The binder covered a surface made mostly of loops on a quercetin dioxygenase-like cupin family protein from Pseudomonadota. A proline-rich stretch near the target's C-terminus ran alongside neighboring loops and a short piece of strand, offering small nonpolar side chains and exposed backbone.

Target sequence: MNLALGREARTGLALVVAVAAAALLWQPWSRPWVQLAESPAGATASARPATEVKRLSCEPLADMPGKVVTTLQVDFPPNGYSPAHRHPGAVTAIVLSGQVRSQMQGLPAQTYSAGQTWFEPSRELHLFAENPSASEPARLLAVIVSDEHCGPLVIPEPAADHRH

Starting minibinder, 84 residues: SYEEEFLDLARRAKHPRFRRLLYKIADAIASGRIAERGVYAELLREFADLADDATDDDDEDAFYRAWYLLHSAFVAAQERRRRQ

All structures and effects on binding described here were computed rather than measured.

The starting binder relied mainly on helix 4. Its Tyr64 lay against target Val53, Pro152 and Val154, while its Trp67, Tyr68 and His71 gathered around target Pro83. Binder Asp57 and Glu60 formed salt bridges with target Arg55. Each mutant was made from the parent, meaning the best binder up to that point, and was compared with it.

## Mutant 1: Val75Phe

Val75Phe made the binder far less likely to bind, by the model. In helix 4, valine had only grazed target Ala45, Ser46 and Ala47. The mutant could not be placed reliably, so its contacts were unknown, but a phenyl ring may have been too bulky beside this loop. Valine stayed.

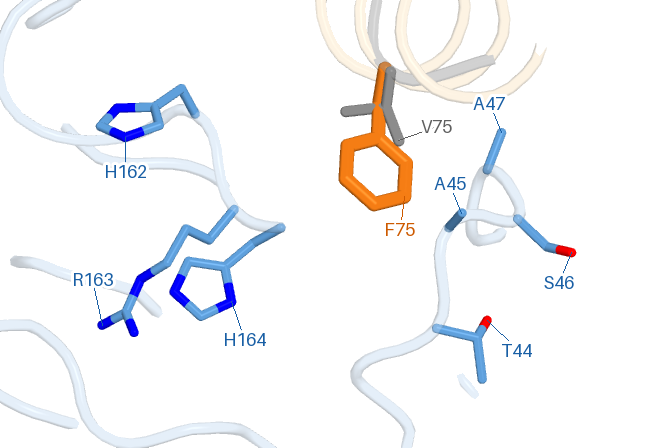
Val75Phe overlaid on the parent's pose near target Ala45, Ser46 and Ala47, with the old side chain gray, the new one orange and target residues blue. The close-ups each come from a single predicted structure, whose polar contacts are dashed; the text counts only contacts that most of the models share.

## Mutant 2: Tyr40Leu

With Tyr40Leu, predicted binding became far less likely, and the parent was kept. This helix 3 tyrosine had made no consistent contact with the target, yet the mutant had no dependable binding position. The contacts did not explain the loss, though the ring might have supported the binder's own fold.

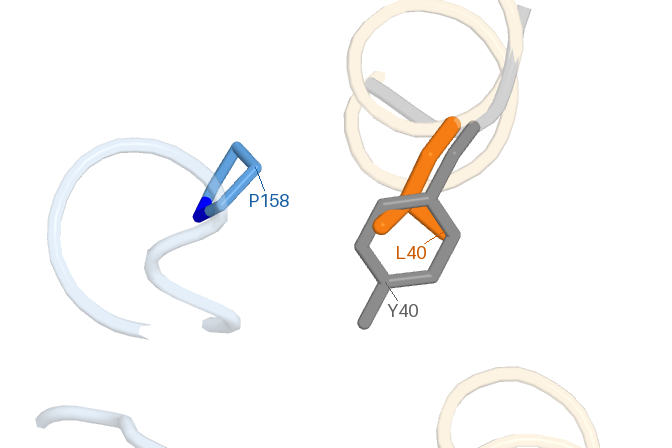
Tyr40Leu overlaid on the parent's pose, with target Pro158.

## Mutant 3: Tyr64Leu

The model rated Tyr64Leu far less likely to bind. From helix 4, tyrosine had packed against target Val53, Pro152 and Val154 and hydrogen-bonded to the backbone of target Leu153. Leucine is nonpolar but lacks both the broad ring and the hydroxyl, which may be why no convincing complex formed. Tyrosine was retained.

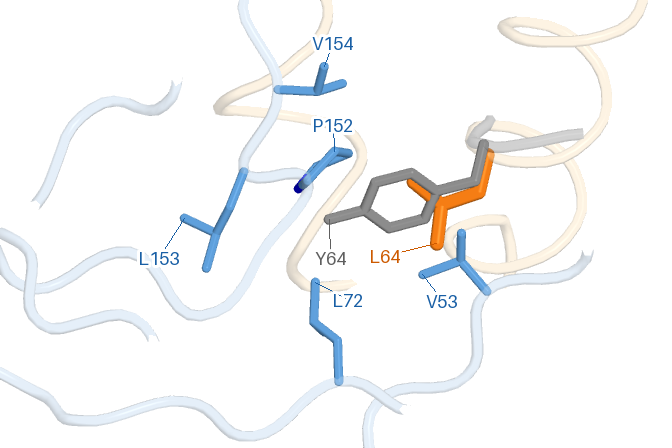
Tyr64Leu overlaid on the parent's pose among target Val53, Pro152, Leu153 and Val154.

## Mutant 4: Arg17Lys

Arg17Lys left the modelled likelihood of binding about the same and was not carried forward. Neither side chain engaged the target steadily from helix 2. Exchanging one positive residue for another outside the interface would be expected to matter little.

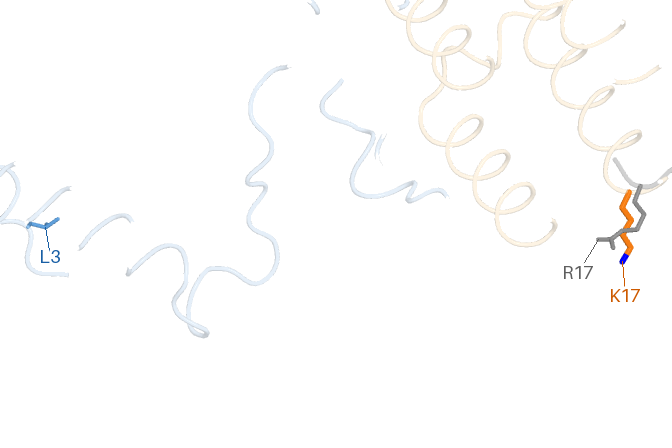
Arg17Lys, shown with target Leu3.

## Mutant 5: Trp67Ile

The Trp67Ile mutant was far less likely to bind in the prediction and was dropped. Tryptophan had reached from helix 4 across two target segments, touching Pro83 and His85 on one and Val154 and Pro156 on the other. With isoleucine the binder's placement was uncertain, probably because a short, branched side chain could not span that gap.

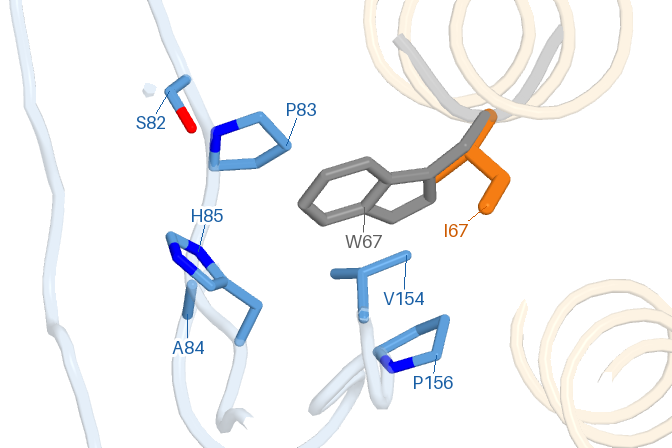
Trp67Ile overlaid on the parent's pose, with target Pro83, His85, Val154 and Pro156.

## Mutant 6: Ala48Leu

Ala48Leu sharply lowered the computed likelihood of binding, so alanine stayed. It had made no lasting target contact from helix 3, and the mutant gave no trustworthy complex to inspect. A small residue can matter by leaving room, and leucine may have crowded the target or the binder's own helices.

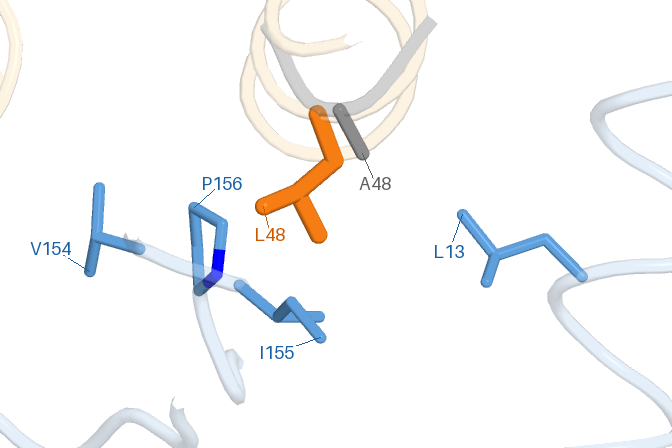
Ala48Leu overlaid on the parent's pose near target Val154, Ile155 and Pro156.

## Mutant 7: Arg37Ile, Ala48Phe, Phe63Tyr

Together, Arg37Ile, Ala48Phe and Phe63Tyr made binding far less likely, by the model, and none was kept. Binder Arg37 had brushed target Ala160 and Asp161, binder Ala48 had lacked a steady partner, and binder Phe63 had rested on target Pro152. No reliable arrangement emerged for the mutant. Crowding at position 48 would agree with Ala48Leu, but the mutations could not be judged separately.

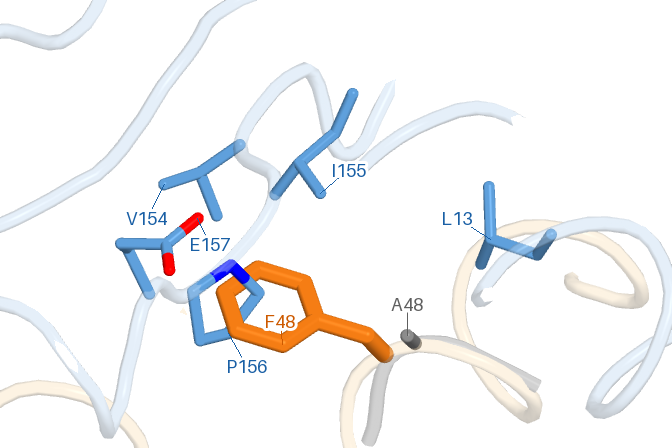
Ala48Phe overlaid on the parent's pose near target Val154 through Glu157.

## Mutant 8: Ser72Asn

Ser72Asn was more likely to bind, by the model, and became the parent. Serine in helix 4 had hydrogen-bonded to the backbone of target Arg48. Asparagine preserved that bond and also packed against target Ala47, suggesting that the longer polar side chain fitted this loop more closely.

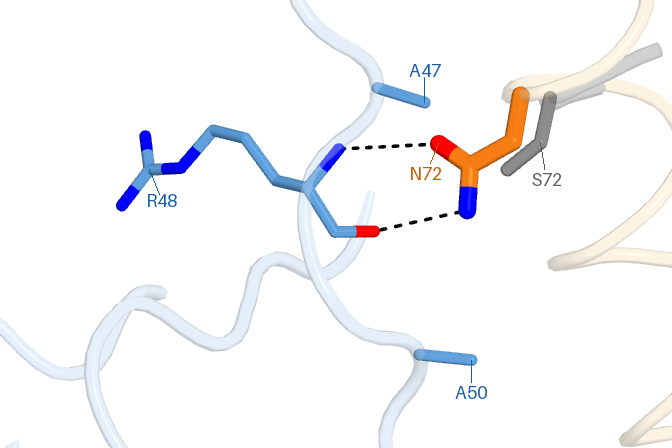
Ser72Asn beside target Ala47, Arg48 and Ala50.

## Mutant 9: Phe63Gly

Phe63Gly made predicted binding less likely and was set aside. The phenyl ring had covered target Pro152, whereas glycine held no steady contact. Aromatic faces pack well against proline rings, so lost packing was a plausible cause, and glycine may also have loosened helix 4.

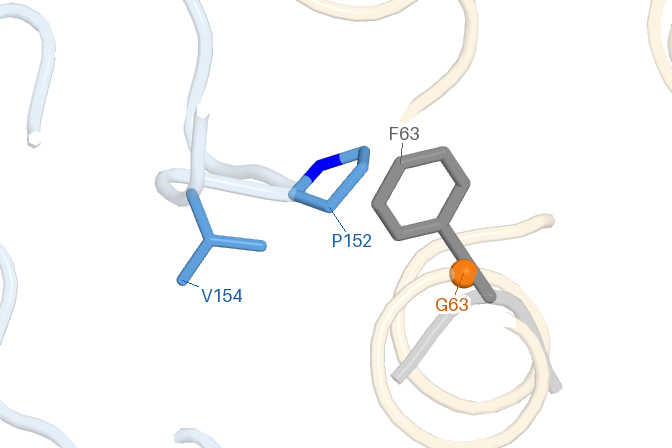
Phe63Gly, with target Pro152 and Val154.

## Mutant 10: Ala54Ile

With Ala54Ile, the model found the binder far more likely to bind. In the loop between helices 3 and 4, alanine had scarcely reached target His149 and Gly151. Isoleucine packed against target Pro152, and binder Glu60 gained packing against target Gly151. The larger nonpolar group probably filled space beside the proline. This mutant became the parent.

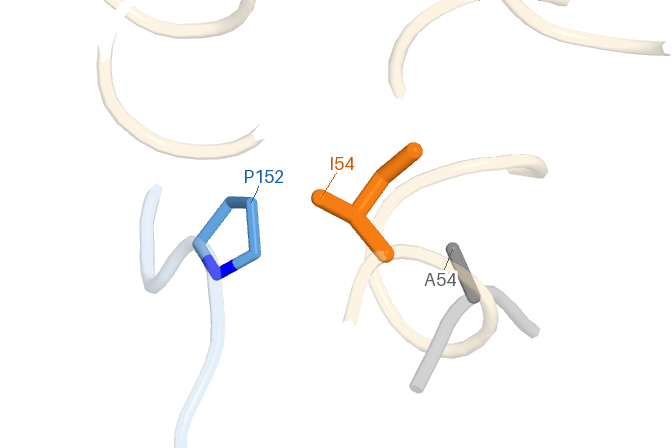
Ala54Ile beside target Pro152, with the old binder overlaid on the new pose.

## Mutant 11: Leu44Val, Ala51Val, Tyr68Met

Combining Leu44Val, Ala51Val and Tyr68Met made binding more likely in the model, and all three were carried forward. In helix 3, Val44 kept leucine's contacts with target Pro156 and Pro158 and added Glu157. Where alanine had skimmed target Pro152, binder Val51 packed against target Ile155 and made a backbone hydrogen bond to target His149.

In helix 4, Met68 still touched target Ala50, Thr51, Ser82 and Pro83, but gave up tyrosine's packing against Val53 and its hydrogen bonds to Thr51 and Ser82. Binder Phe47 and Phe63 gained contact with target Pro156, while Phe63 left target Val154. Closer packing along the proline-rich stretch may have outweighed the losses, though no single mutation could be credited.

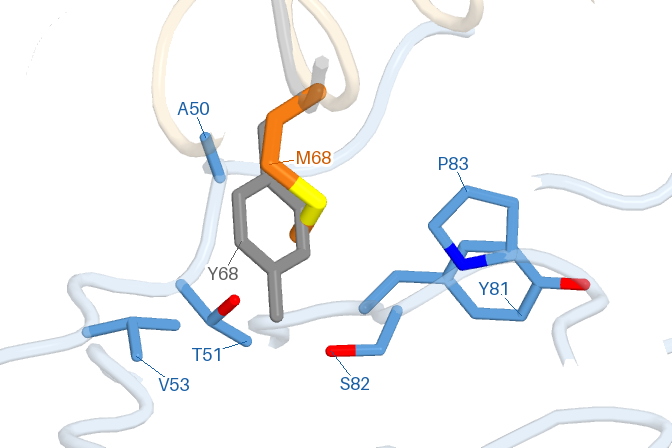
Tyr68Met among target Ala50, Thr51, Val53, Ser82 and Pro83.

## Mutant 12: Arg83Gln

The Arg83Gln mutant was predicted to be about as likely to bind as the parent, which stayed. At the far end of binder helix 4, neither residue had a consistent target partner, so the charge appeared dispensable.

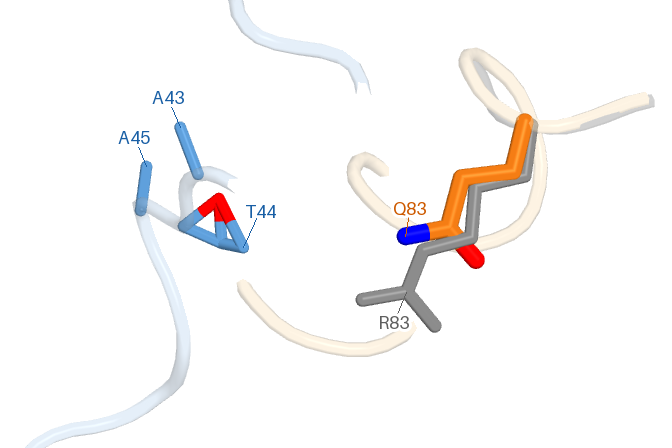
Arg83Gln, shown with target Ala43, Thr44 and Ala45.

## Mutant 13: Val51Ala, Trp67Tyr, His71Gln

Val51Ala, Trp67Tyr and His71Gln left the binder far less likely to bind, by the model, and were discarded. The binder adopted a different pose. Its Ala51 lost valine's backbone bond to target His149 and only brushed Ile155. Binder Tyr67 kept target Pro156 but lost Pro83, His85 and Val154.

Binder Gln71 traded histidine's packing against target Tyr81 and Pro83 for contact with Ala50 and hydrogen bonds to the backbone of Arg48, Pro49 and Tyr81. The new bonds apparently could not replace the packing lost across these positions.

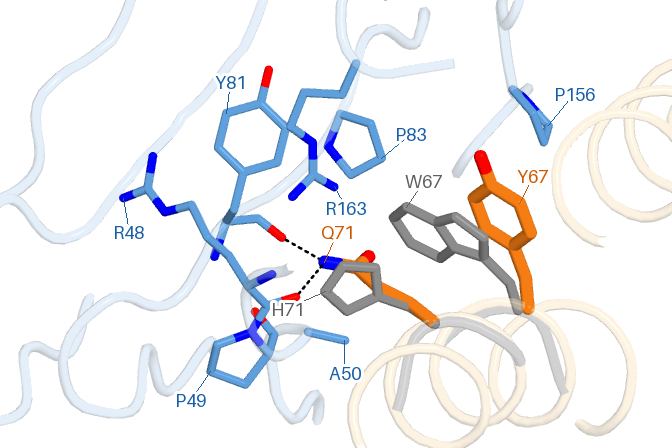
His71Gln and Trp67Tyr near target Arg48, Tyr81, Pro83 and Pro156, with the old binder overlaid on the new pose.

## Mutant 14: His71Tyr

His71Tyr made little difference to the predicted likelihood of binding, and histidine was retained. Both rings lay against target Tyr81 and Pro83, suggesting that either flat side chain could serve this patch.

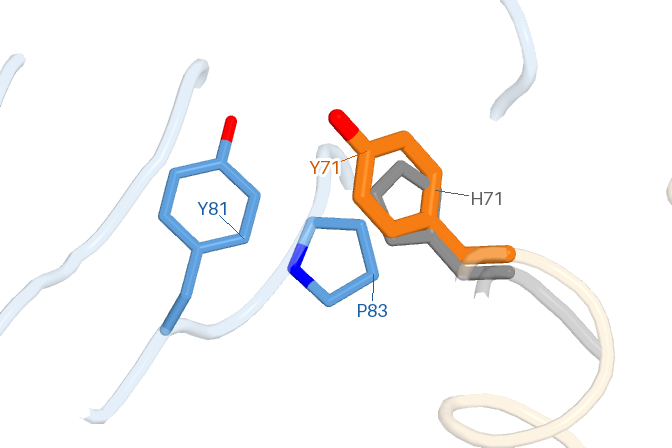
His71Tyr beside target Tyr81 and Pro83.

## Mutant 15: Arg45Glu

After Arg45Glu, modelled binding was about as likely as before, so the parent stood. Both helix 3 residues only grazed target Pro158, which has no charge to favor either. Elsewhere, binder Val51 gained packing against target Pro152, and binder Glu60 lost packing against target Arg55.

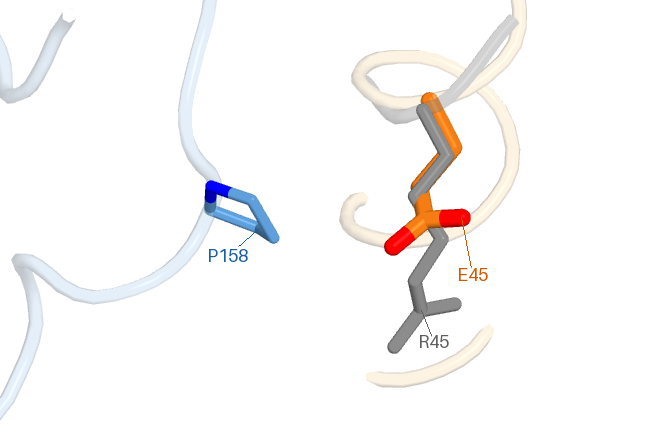
Arg45Glu, with target Pro158.

## Mutant 16: Phe63Ile, Met68Phe

The pair Phe63Ile and Met68Phe made binding less likely, by the model, and was not kept. Binder Ile63 held target Pro152 but lost Pro156, while binder Phe68 kept methionine's partners and added target Val53.

The pose shifted, and binder Val51 lost its backbone bond to target His149. Binder Arg37 and Asp52 gained salt bridges to target Asp161 and Arg123, respectively, and binder Ala48 met target Pro156. These additions seemingly did not offset the altered fit, for which either mutation could have been responsible.

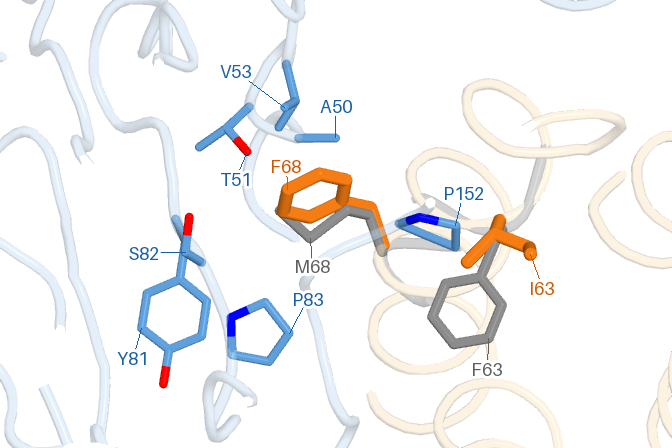
Met68Phe and Phe63Ile near target Thr51, Val53, Pro83 and Pro152, with the old binder overlaid on the new pose.

## Mutant 17: Arg37Trp, Asp61Gln

Arg37Trp with Asp61Gln was more likely to bind in the prediction and became the parent. Neither old residue had held a steady target contact. From helix 3, Trp37 now lay across target Pro158, Ala159 and Ala160, a nonpolar patch suited to a broad ring. From helix 4, Gln61 hydrogen-bonded to the backbone of target Val53.

Binder Val51 gained packing against target Pro152, while binder Glu60 and Met68 lost packing against target Arg55 and Ser82, respectively. Either mutation, or both, may have supplied the benefit.

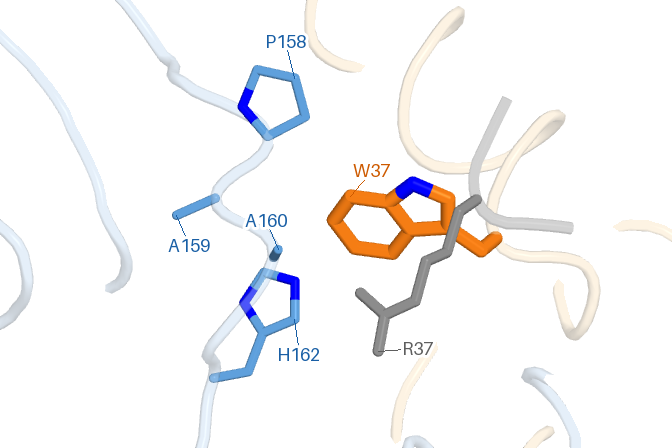
Arg37Trp beside target Pro158, Ala159 and Ala160.

## Mutant 18: Trp37Ser, Ala41Leu, Met68Tyr

With Trp37Ser, Ala41Leu and Met68Tyr, computed binding became far less likely, and the parent was kept. Binder Ser37 lost tryptophan's whole patch, and binder Leu41 touched target Pro158 as alanine had. In a shifted pose, binder Tyr68 left target Thr51, packed against Arg48, Pro49, Ala50 and Pro83, and bonded to the backbone of Arg48 and Pro49. Losing the tryptophan plausibly contributed, but its effect was not isolated.

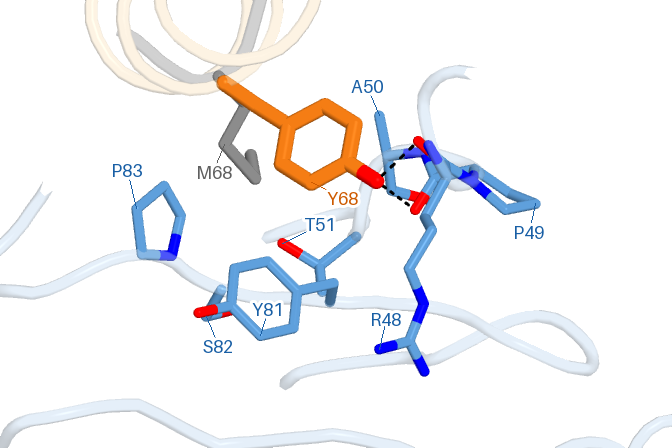
Met68Tyr among target Arg48, Pro49, Ala50, Thr51 and Pro83.

## The best design and the target's preferences

Mutant 17 ranked highest and was far more likely to bind than the start, by the model. It carried Arg37Trp, Leu44Val, Ala51Val, Ala54Ile, Asp61Gln, Tyr68Met and Ser72Asn, and its interface was predicted with confidence.

Final sequence: SYEEEFLDLARRAKHPRFRRLLYKIADAIASGRIAEWGVYAELVREFADLVDDITDDDDEQAFYRAWMLLHNAFVAAQERRRRQ

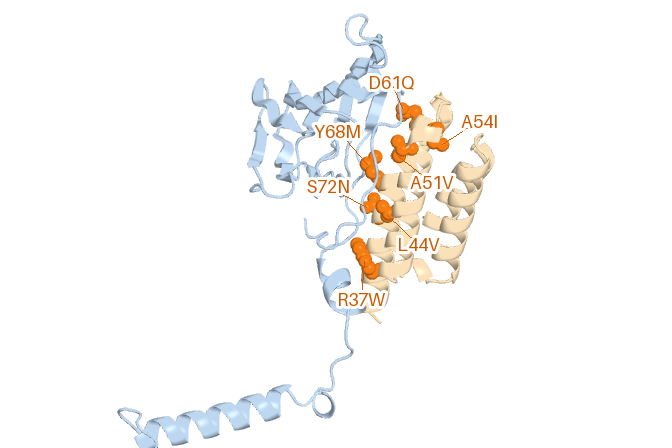
The final complex, with the target pale blue, the binder pale orange and side chains that differ from the start as orange spheres.

The predictions favored a binder that covered the target's prolines with aromatic and other nonpolar side chains. At the center, binder Tyr64 combined packing with a bond to the target's backbone, and Trp67 bridged two loops. Binder Ile54 and Phe63 covered target Pro152, while either histidine or tyrosine at binder position 71 suited target Tyr81 and Pro83.

Around that center, the model preferred Asn72 on the binder for packing and hydrogen bonding. Binder Trp37, Val44, Val51 and Met68 supplied further packing, and Gln61 reached exposed target backbone, although these were favored only in combinations. Acidic residues at binder positions 57 and 60 paired with target Arg55 but were never varied.

The predictions argued against replacing the binder's rings at positions 40, 63, 64 and 67 with smaller nonaromatic residues, and against adding bulk at Ala48 or Val75. They also gave no support to trading established packing for extra polar contacts in an altered pose.